# Side-chain swaps in a minibinder against a Toprim domain-containing protein

The target is a Toprim domain-containing protein from Euryarchaeota.

Target sequence: MKPRVNAKLQFNLFKMDDKRRLEGIKNVLLEMKEYANDGAVVVVEGEKDRRSLSSLGIRNCIKFPIKESLLNFSESLAREDRGIILLTDWDSKGEELSKIIEANLRNMGLSPDIRIRNRLKSLVFRDIKDVESLSRYLDRMIYDAFEIPTEQFLSKT

Starting binder: MDREYLEELLELLEQLEEAFEEKEEDGDDDLDSEIVELLKKANKAASKIEDSGDFIFLFIDLISEAKSSKKAIKIVKRMKKKVKKRLAA

A model of the two together, with the target as the first chain:
Amino acid sequence: MKPRVNAKLQFNLFKMDDKRRLEGIKNVLLEMKEYANDGAVVVVEGEKDRRSLSSLGIRNCIKFPIKESLLNFSESLAREDRGIILLTDWDSKGEELSKIIEANLRNMGLSPDIRIRNRLKSLVFRDIKDVESLSRYLDRMIYDAFEIPTEQFLSKT
Amino acid sequence: MDREYLEELLELLEQLEEAFEEKEEDGDDDLDSEIVELLKKANKAASKIEDSGDFIFLFIDLISEAKSSKKAIKIVKRMKKKVKKRLAA
């Protein structure tokens, strides 16, 4: 049994930058959830992306179809008469997919939301590049916020 | 499956609420090791529950507000309400 350390333990709130980043991610996800609850569709690349968002309470996701061209997919989205949020991965392929679908939809007179994707990218880019990882990334950051640094404890003896 | 983790989470949240209430009565704004250990255990239990997003967002709120025992108690009570709702379903 390890001895209790009762004199110098501190709550390990991780750096202020990480705290602000967590709050920023939460705010973007809650805004996206609100749009989805109001009928907007969230367009993702694959089933694992949809599952990650579903675990966060975002359930109105449509994934890219296997058999349709991007233009045909864009046309089907336009016929839905719904808000459209483009949330492809933040790697180079996901950026290109987002630009193609956005351009197609704009040519059809629509204005898809790309701001949510860009805001999430700015908050997570250094650590993850895919939507699939998002829920696990948040779990990791929250858990690490409560970690007590061992070096801080030892330096006080 | 989730029921085991929900019951564990509820017990930890009850202990957290009591610990924050004691802290509020003492006027001490610092978190102690007991509260930190309870928070880590609660977060770990919550991460094992399907559709954990409700708890993820509330834990982010807790990280932001943990210095205020009053606000922390409110957040813990909201978590308990969600756990109880799921246990009743």
């Amino acid at each position: 049994m390890k001895p209790r350390v009762n004199a110098k333990l501190q709550f390990n709130l991780f750096k202020m930058d990480d705290k602000r980043r967590l709050e920023g991610i939460k705010n973007v996800l809650l805004e996206m959830k609100e749009y989805a609850n109001d009928g907007a569709v969230v367009v993702v690349e694959g089933e694992k992306d949809r599952r990650s968002l579903s675990s966060l309470g975002i359930r109105n996701c449509i994934k890219f179809p296997i058999k349709e061209s991007l233009l045909n997919f864009s046309e089907s989205l336009a016929r839905e008469d719904r808000g459209i949020i483009l949330l492809t991965d933040w790697d180079s392929k996901g950026e290109e997919l987002s630009k193609i679908i956005e351009a197609n939809l704009r040519n059809m007179g629509l204005s898809p939301d790309i701001r949510i994707r860009n805001r999430l990218k700015s908050l997570v880019f250094r650590d993850i590049k895919d939507v699939e990882s998002l829920s696990r990334y948040l779990d990791r950051m929250i858990y690490d916020a409560f970690e007590i640094p061992t070096e801080q404890f030892l330096s006080k003896t | 499956m989730d029921r085991e983790y929900l019951e564990e989470l509820l017990e930890l949240l009850e202990q957290l609420e009591e610990a924050f209430e004691e802290k509020e009565e003492d006027g001490d704004d610092d978190l102690d090791s007991e509260i930190v250990e309870l928070l880590k255990k609660a977060n770990k239990a919550a991460s094992k529950i399907e559709d954990s997003g409700d708890f993820i967002f509330l834990f982010i709120d807790l990280i932001s507000e943990a210095k205020s025992s009053k606000k922390a108690i409110k957040i813990v009570k909201r978590m308990k309400k969600k756990v109880k709702k799921r246990l009743a379903a």

Every structure and every change in binding described here is computed, not measured.

## Trial 1: F57Q

F57Q is predicted to impair binding severely. Phe57, in the binder's third helix, lies against the target's Leu29, Leu30 and Lys26, and with glutamine the model finds no reliable placement for the binder. A polar amide is probably a poor substitute for a broad, nonpolar ring on this surface.

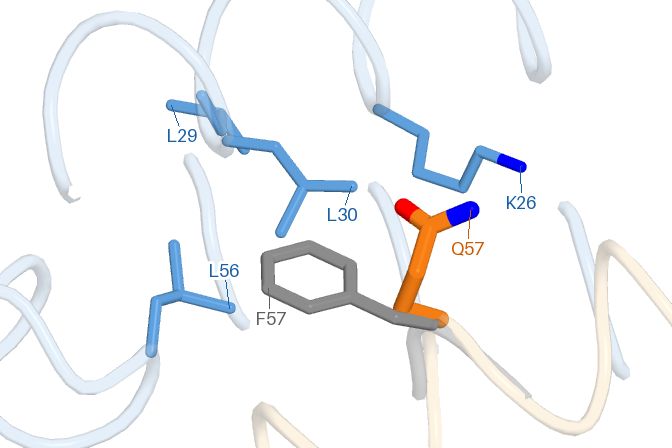
F57Q overlaid on the earlier pose near Lys26, Leu29, Leu30 and Leu56, with the old side chain gray, the new one orange and target residues blue. The close-ups each come from a single predicted structure, whose polar contacts are dashed; the description keeps to bonds found in a majority of the models.

## Trial 2: F59W

The calculation disfavors F59W. Tryptophan touches the target's Ile142 and Phe146 just as phenylalanine does, while the binder's Ile56 loses contact with target Asp139. The larger ring finds no new partner and may nudge helix 3 out of place.

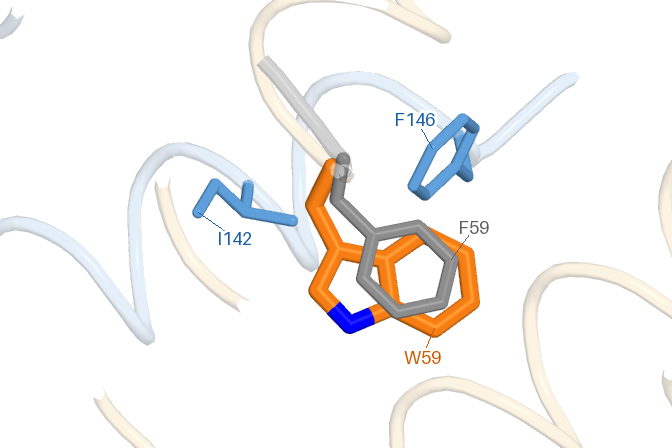
F59W with target Ile142 and Phe146.

## Trial 3: D51K

D51K leaves predicted binding about the same, and the starting design stays. The binder's loop residue Asp51 forms a salt bridge with target Arg59, whereas lysine puts like charges together. Binder Leu31 also leaves target Phe11, and binder Ile56 leaves Asp139. These contacts seem to matter little, the salt bridge perhaps because water screens it.

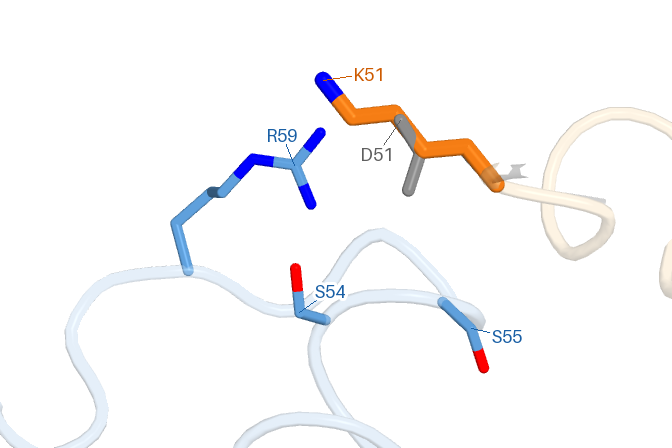
D51K with target Ser54, Ser55 and Arg59.

## Trial 4: F59W+I60L

With F59W+I60L the binder is far less likely to bind, by the model, and has no dependable pose. Its original Ile60 nestles among the target's Leu22, Glu23, Lys26 and Ile142. F59W alone costs less, so leucine's different branching may fit poorly here, at least beside tryptophan.

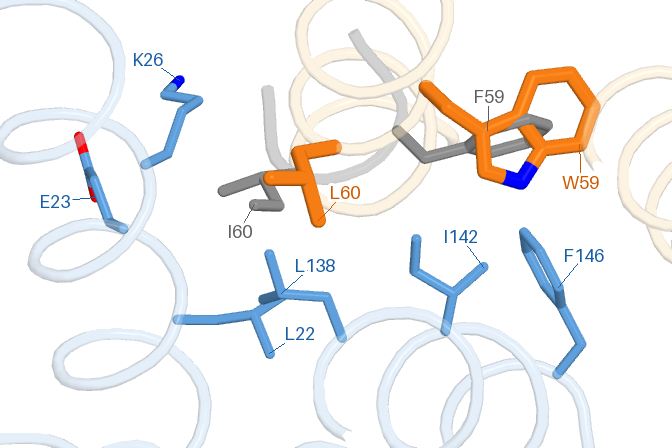
F59W+I60L with target Leu22, Glu23, Lys26, Leu138, Ile142 and Phe146.

## Trial 5: I56T

I56T makes essentially no difference to predicted binding and is not kept. Ile56 in helix 3 touches the target's Leu138, Asp139 and Ile142, while the smaller threonine reaches only Leu138. Both residues branch close to the backbone, which may preserve enough of the fit.

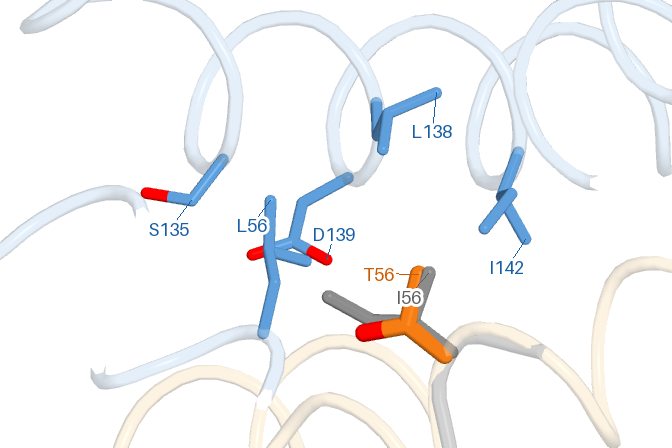
I56T with target Leu56, Ser135, Leu138, Asp139 and Ile142.

## Trial 6: K40M

K40M is predicted to impair binding. Lys40, in the binder's second helix, rests against target Phe146, but methionine lies against Tyr143 instead. Binder Ile56 also loses Asp139 and Ile142, and binder Leu31 loses Phe11. Lysine may suit this spot because it combines a carbon chain for packing with a charged tip near the target's Glu147.

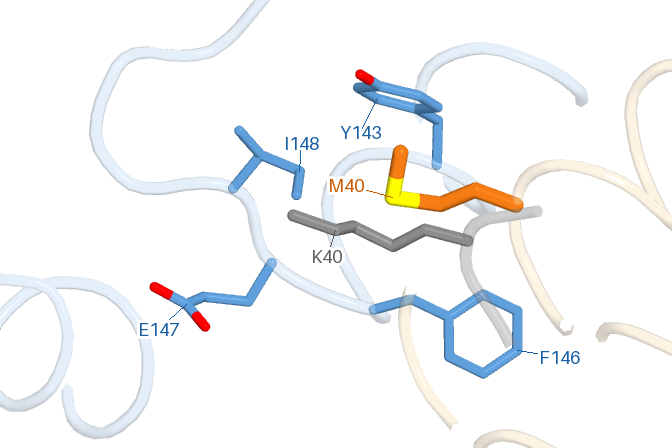
K40M with target Tyr143, Phe146, Glu147 and Ile148.

## Trial 7: I60H

The calculation strongly disfavors I60H. Isoleucine's contacts with target Leu22, Glu23, Lys26 and Ile142 give way to a complex the model cannot place with confidence. A flat, polar ring probably suits this site badly. Together with the leucine variant, this suggests that both shape and nonpolar character matter at binder position 60.

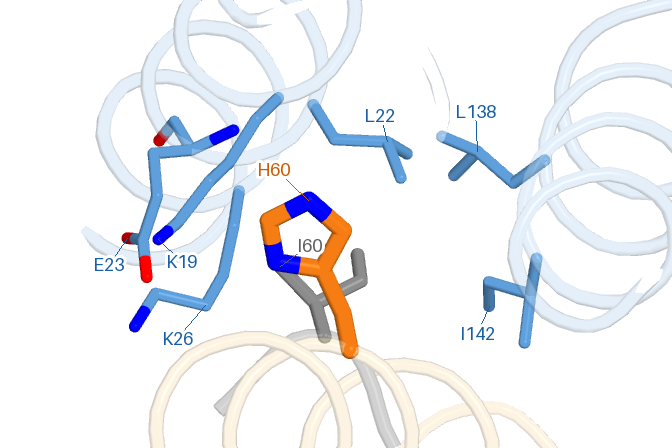
I60H overlaid on the earlier pose near target Lys19, Leu22, Glu23, Lys26, Leu138 and Ile142.

## Trial 8: I63F

By the model, I63F makes the binder less likely to bind. Ile63 in helix 3 meets the target's Ile142, Ala145 and Phe146. Phenylalanine keeps Ala145 and Phe146 and reaches Lys15 and Lys19, but gives up Ile142, and the binder's Leu31 and Ile56 lose Phe11 and Asp139 respectively. The ring's longer reach apparently does not make up for the compact fit against Ile142.

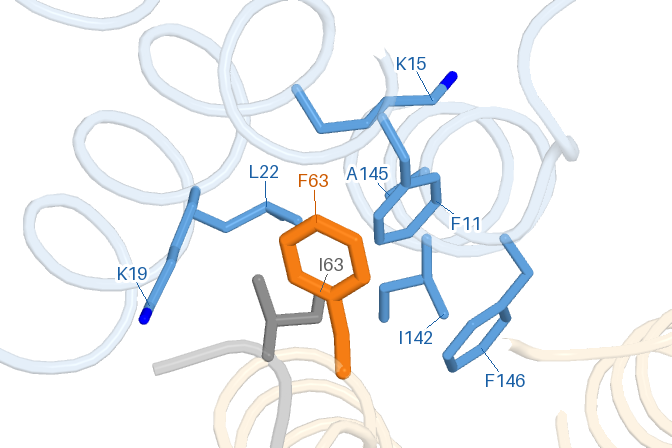
I63F with target Phe11, Lys15, Lys19, Leu22, Ile142, Ala145 and Phe146.

## Trial 9: F59Y

A large loss of binding is predicted for F59Y. The binder's Phe59 sits against target Ile142 and Phe146, and adding just a hydroxyl leaves no trustworthy pose. Burying that group without a hydrogen-bond partner could be costly. Tryptophan is also larger and more polar than phenylalanine, though the contacts do not explain why tyrosine fares so much worse.

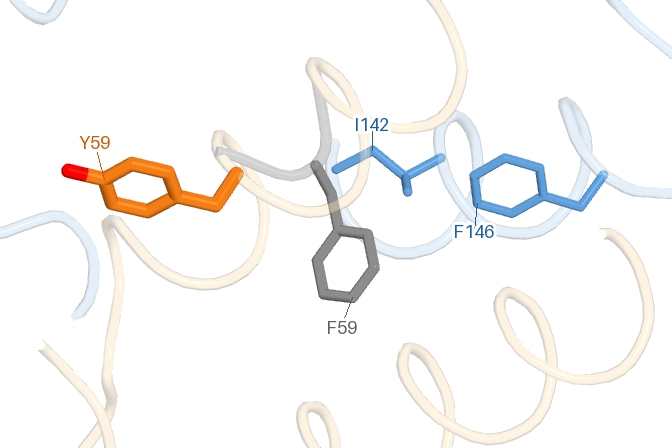
F59Y overlaid on the earlier pose near target Ile142 and Phe146.

## Trial 10: S52A+D54N

S52A+D54N is disfavored by the calculation. At the start of helix 3, Ala52 retains serine's backbone hydrogen bond to target Ser55. The salt bridge from binder Asp54 to target Lys33 becomes a neutral hydrogen bond with asparagine, and binder Ile56 loses Asp139. Losing the charge pair or the serine hydroxyl could be responsible, and the trial cannot separate them.

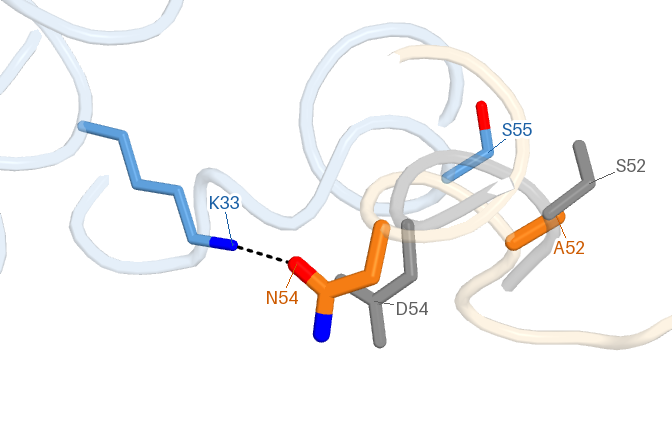
S52A+D54N with target Lys33 and Ser55.

## Trial 11: G53V

G53V is expected to impair binding. The binder's Gly53 makes a backbone hydrogen bond to target Ser55. Valine trades it for contact with target Leu56, and binder Ile56 comes away from Leu138 and Asp139. Having no side chain probably lets glycine bring the two backbones close together.

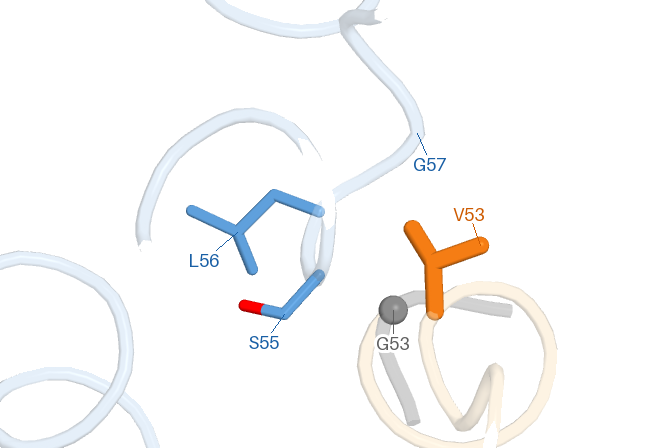
G53V with target Ser55, Leu56 and Gly57.

## Trial 12: N43Q

N43Q is predicted to improve binding and becomes the best design so far. Asn43 in helix 2 touches only the target's Ile142. Glutamine, one carbon longer, hydrogen-bonds to both the side chain and backbone of Asp139 and lies against Asp139, Ile142 and Tyr143. The added length seems to bring the amide within reach of polar partners.

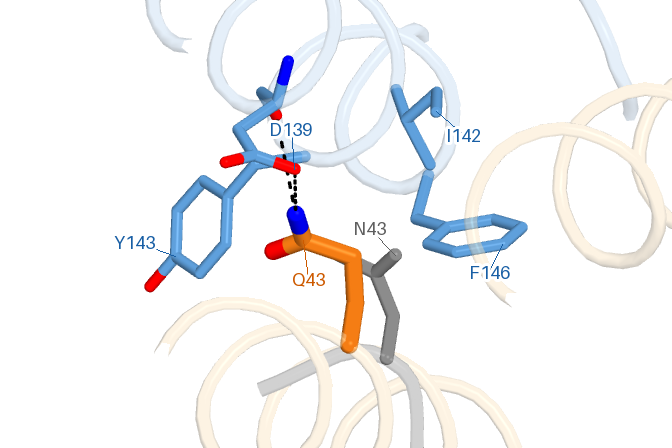
N43Q with target Asp139, Ile142, Tyr143 and Phe146.

## Trial 13: I63Y

Added to the N43Q design, I63Y leaves the binder less likely to bind, by the model. Ile63 here contacts target Lys19, Ile142, Ala145 and Phe146. Tyrosine adds Leu22 and Ile148 but, like phenylalanine, loses Ile142. Binder Gln43 also stops packing against Asp139, and binder Asp61 moves away from the like-charged Glu23. Both aromatic swaps suggest that a ring is too bulky to settle beside Ile142.

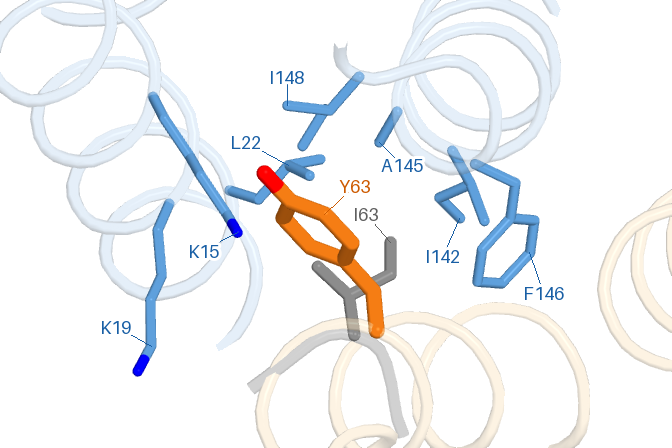
I63Y with target Lys15, Lys19, Leu22, Ile142, Ala145, Phe146 and Ile148.

## Trial 14: S52K

The calculation favors S52K, which joins N43Q in the best design so far. In the N43Q design, binder Ser52 only grazes target Ser55. Lysine lies against Ser55, makes the backbone hydrogen bond to it, and extends to a hydrogen bond with Ser135 and a salt bridge with Asp139. These gains appear to outweigh the losses: binder Gln43 gives up its packing and side-chain hydrogen bond with Asp139, and binder Ile56 leaves Leu138.

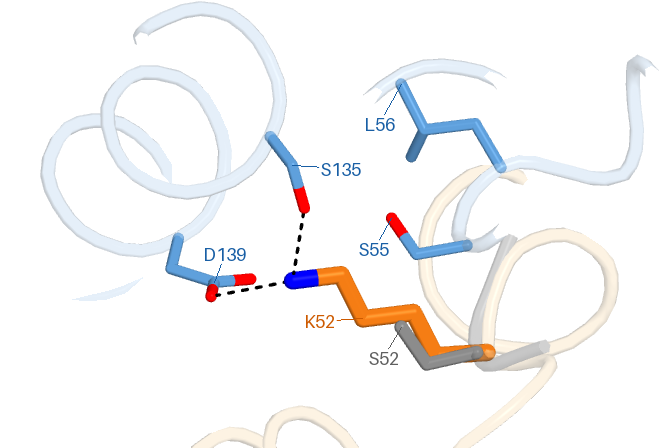
S52K with target Ser55, Leu56, Ser135 and Asp139.

## Trial 15: D29L+F59M

D29L+F59M is predicted to improve binding further, and both swaps are kept. Binder position 29, in a loop, has no lasting target contact with either residue. At position 59, phenylalanine touches only target Phe146 in the preceding design, and methionine touches Ile142 instead. Binder Gln43 shifts its hydrogen bond from the backbone of Asp139 to the side chain, and binder Ile56 regains Leu138. Flexible, nonpolar methionine may settle where larger rings cannot, but D29L could act indirectly, so neither swap can take the credit alone.

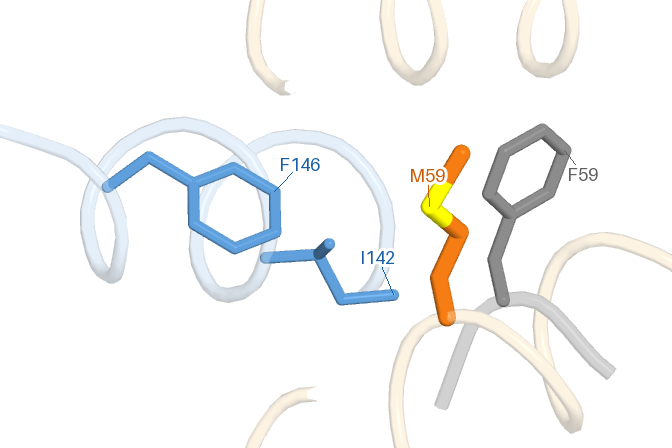
F59M with target Ile142 and Phe146.

## The resulting design

The best design overall carries D29L+N43Q+S52K+F59M. It is far more likely to bind than the starting design, by the model, and its interface is predicted with confidence.

Final binder: MDREYLEELLELLEQLEEAFEEKEEDGDLDLDSEIVELLKKAQKAASKIEDKGDFIFLMIDLISEAKSSKKAIKIVKRMKKKVKKRLAA

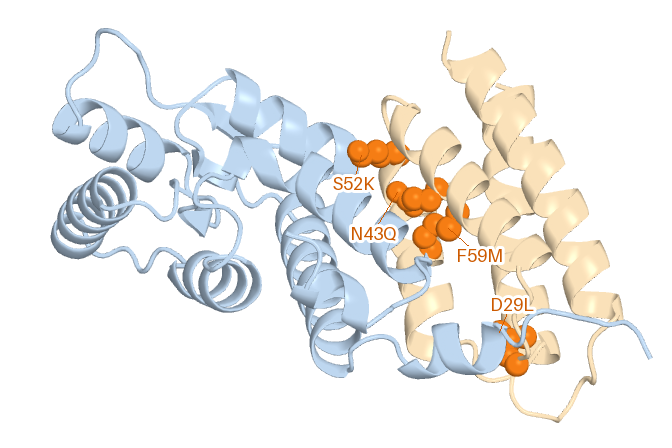
The final complex, with the target pale blue, the binder pale orange and side chains that differ from the start as orange spheres.

## What this target wants from a binder

The predictions favor a nonpolar face on the binder's third helix. Phe57 covers the target's Lys26, Leu29 and Leu30, Ile60 fits among Leu22, Lys26 and Ile142, and Ile63 bridges Ile142, Ala145 and Phe146. Position 59 suits a nonpolar side chain no larger than phenylalanine, with methionine in the best design. Position 56 is more forgiving and accepts threonine.

Around this core, the predictions favor long polar side chains that reach the target's Asp139, namely glutamine at binder position 43 and lysine at 52. They also favor keeping Gly53 for its backbone hydrogen bond to target Ser55, and Lys40, which in the final model lies against target Tyr143 and Phe146 and pairs with Glu147. The salt bridge from binder Asp51 to target Arg59 appears dispensable.

The calculations argue against polar replacements at binder positions 57 and 60, tryptophan or tyrosine at 59, aromatic rings at 63, valine at 53 and methionine at 40. Throughout, they favor a close fit over added bulk.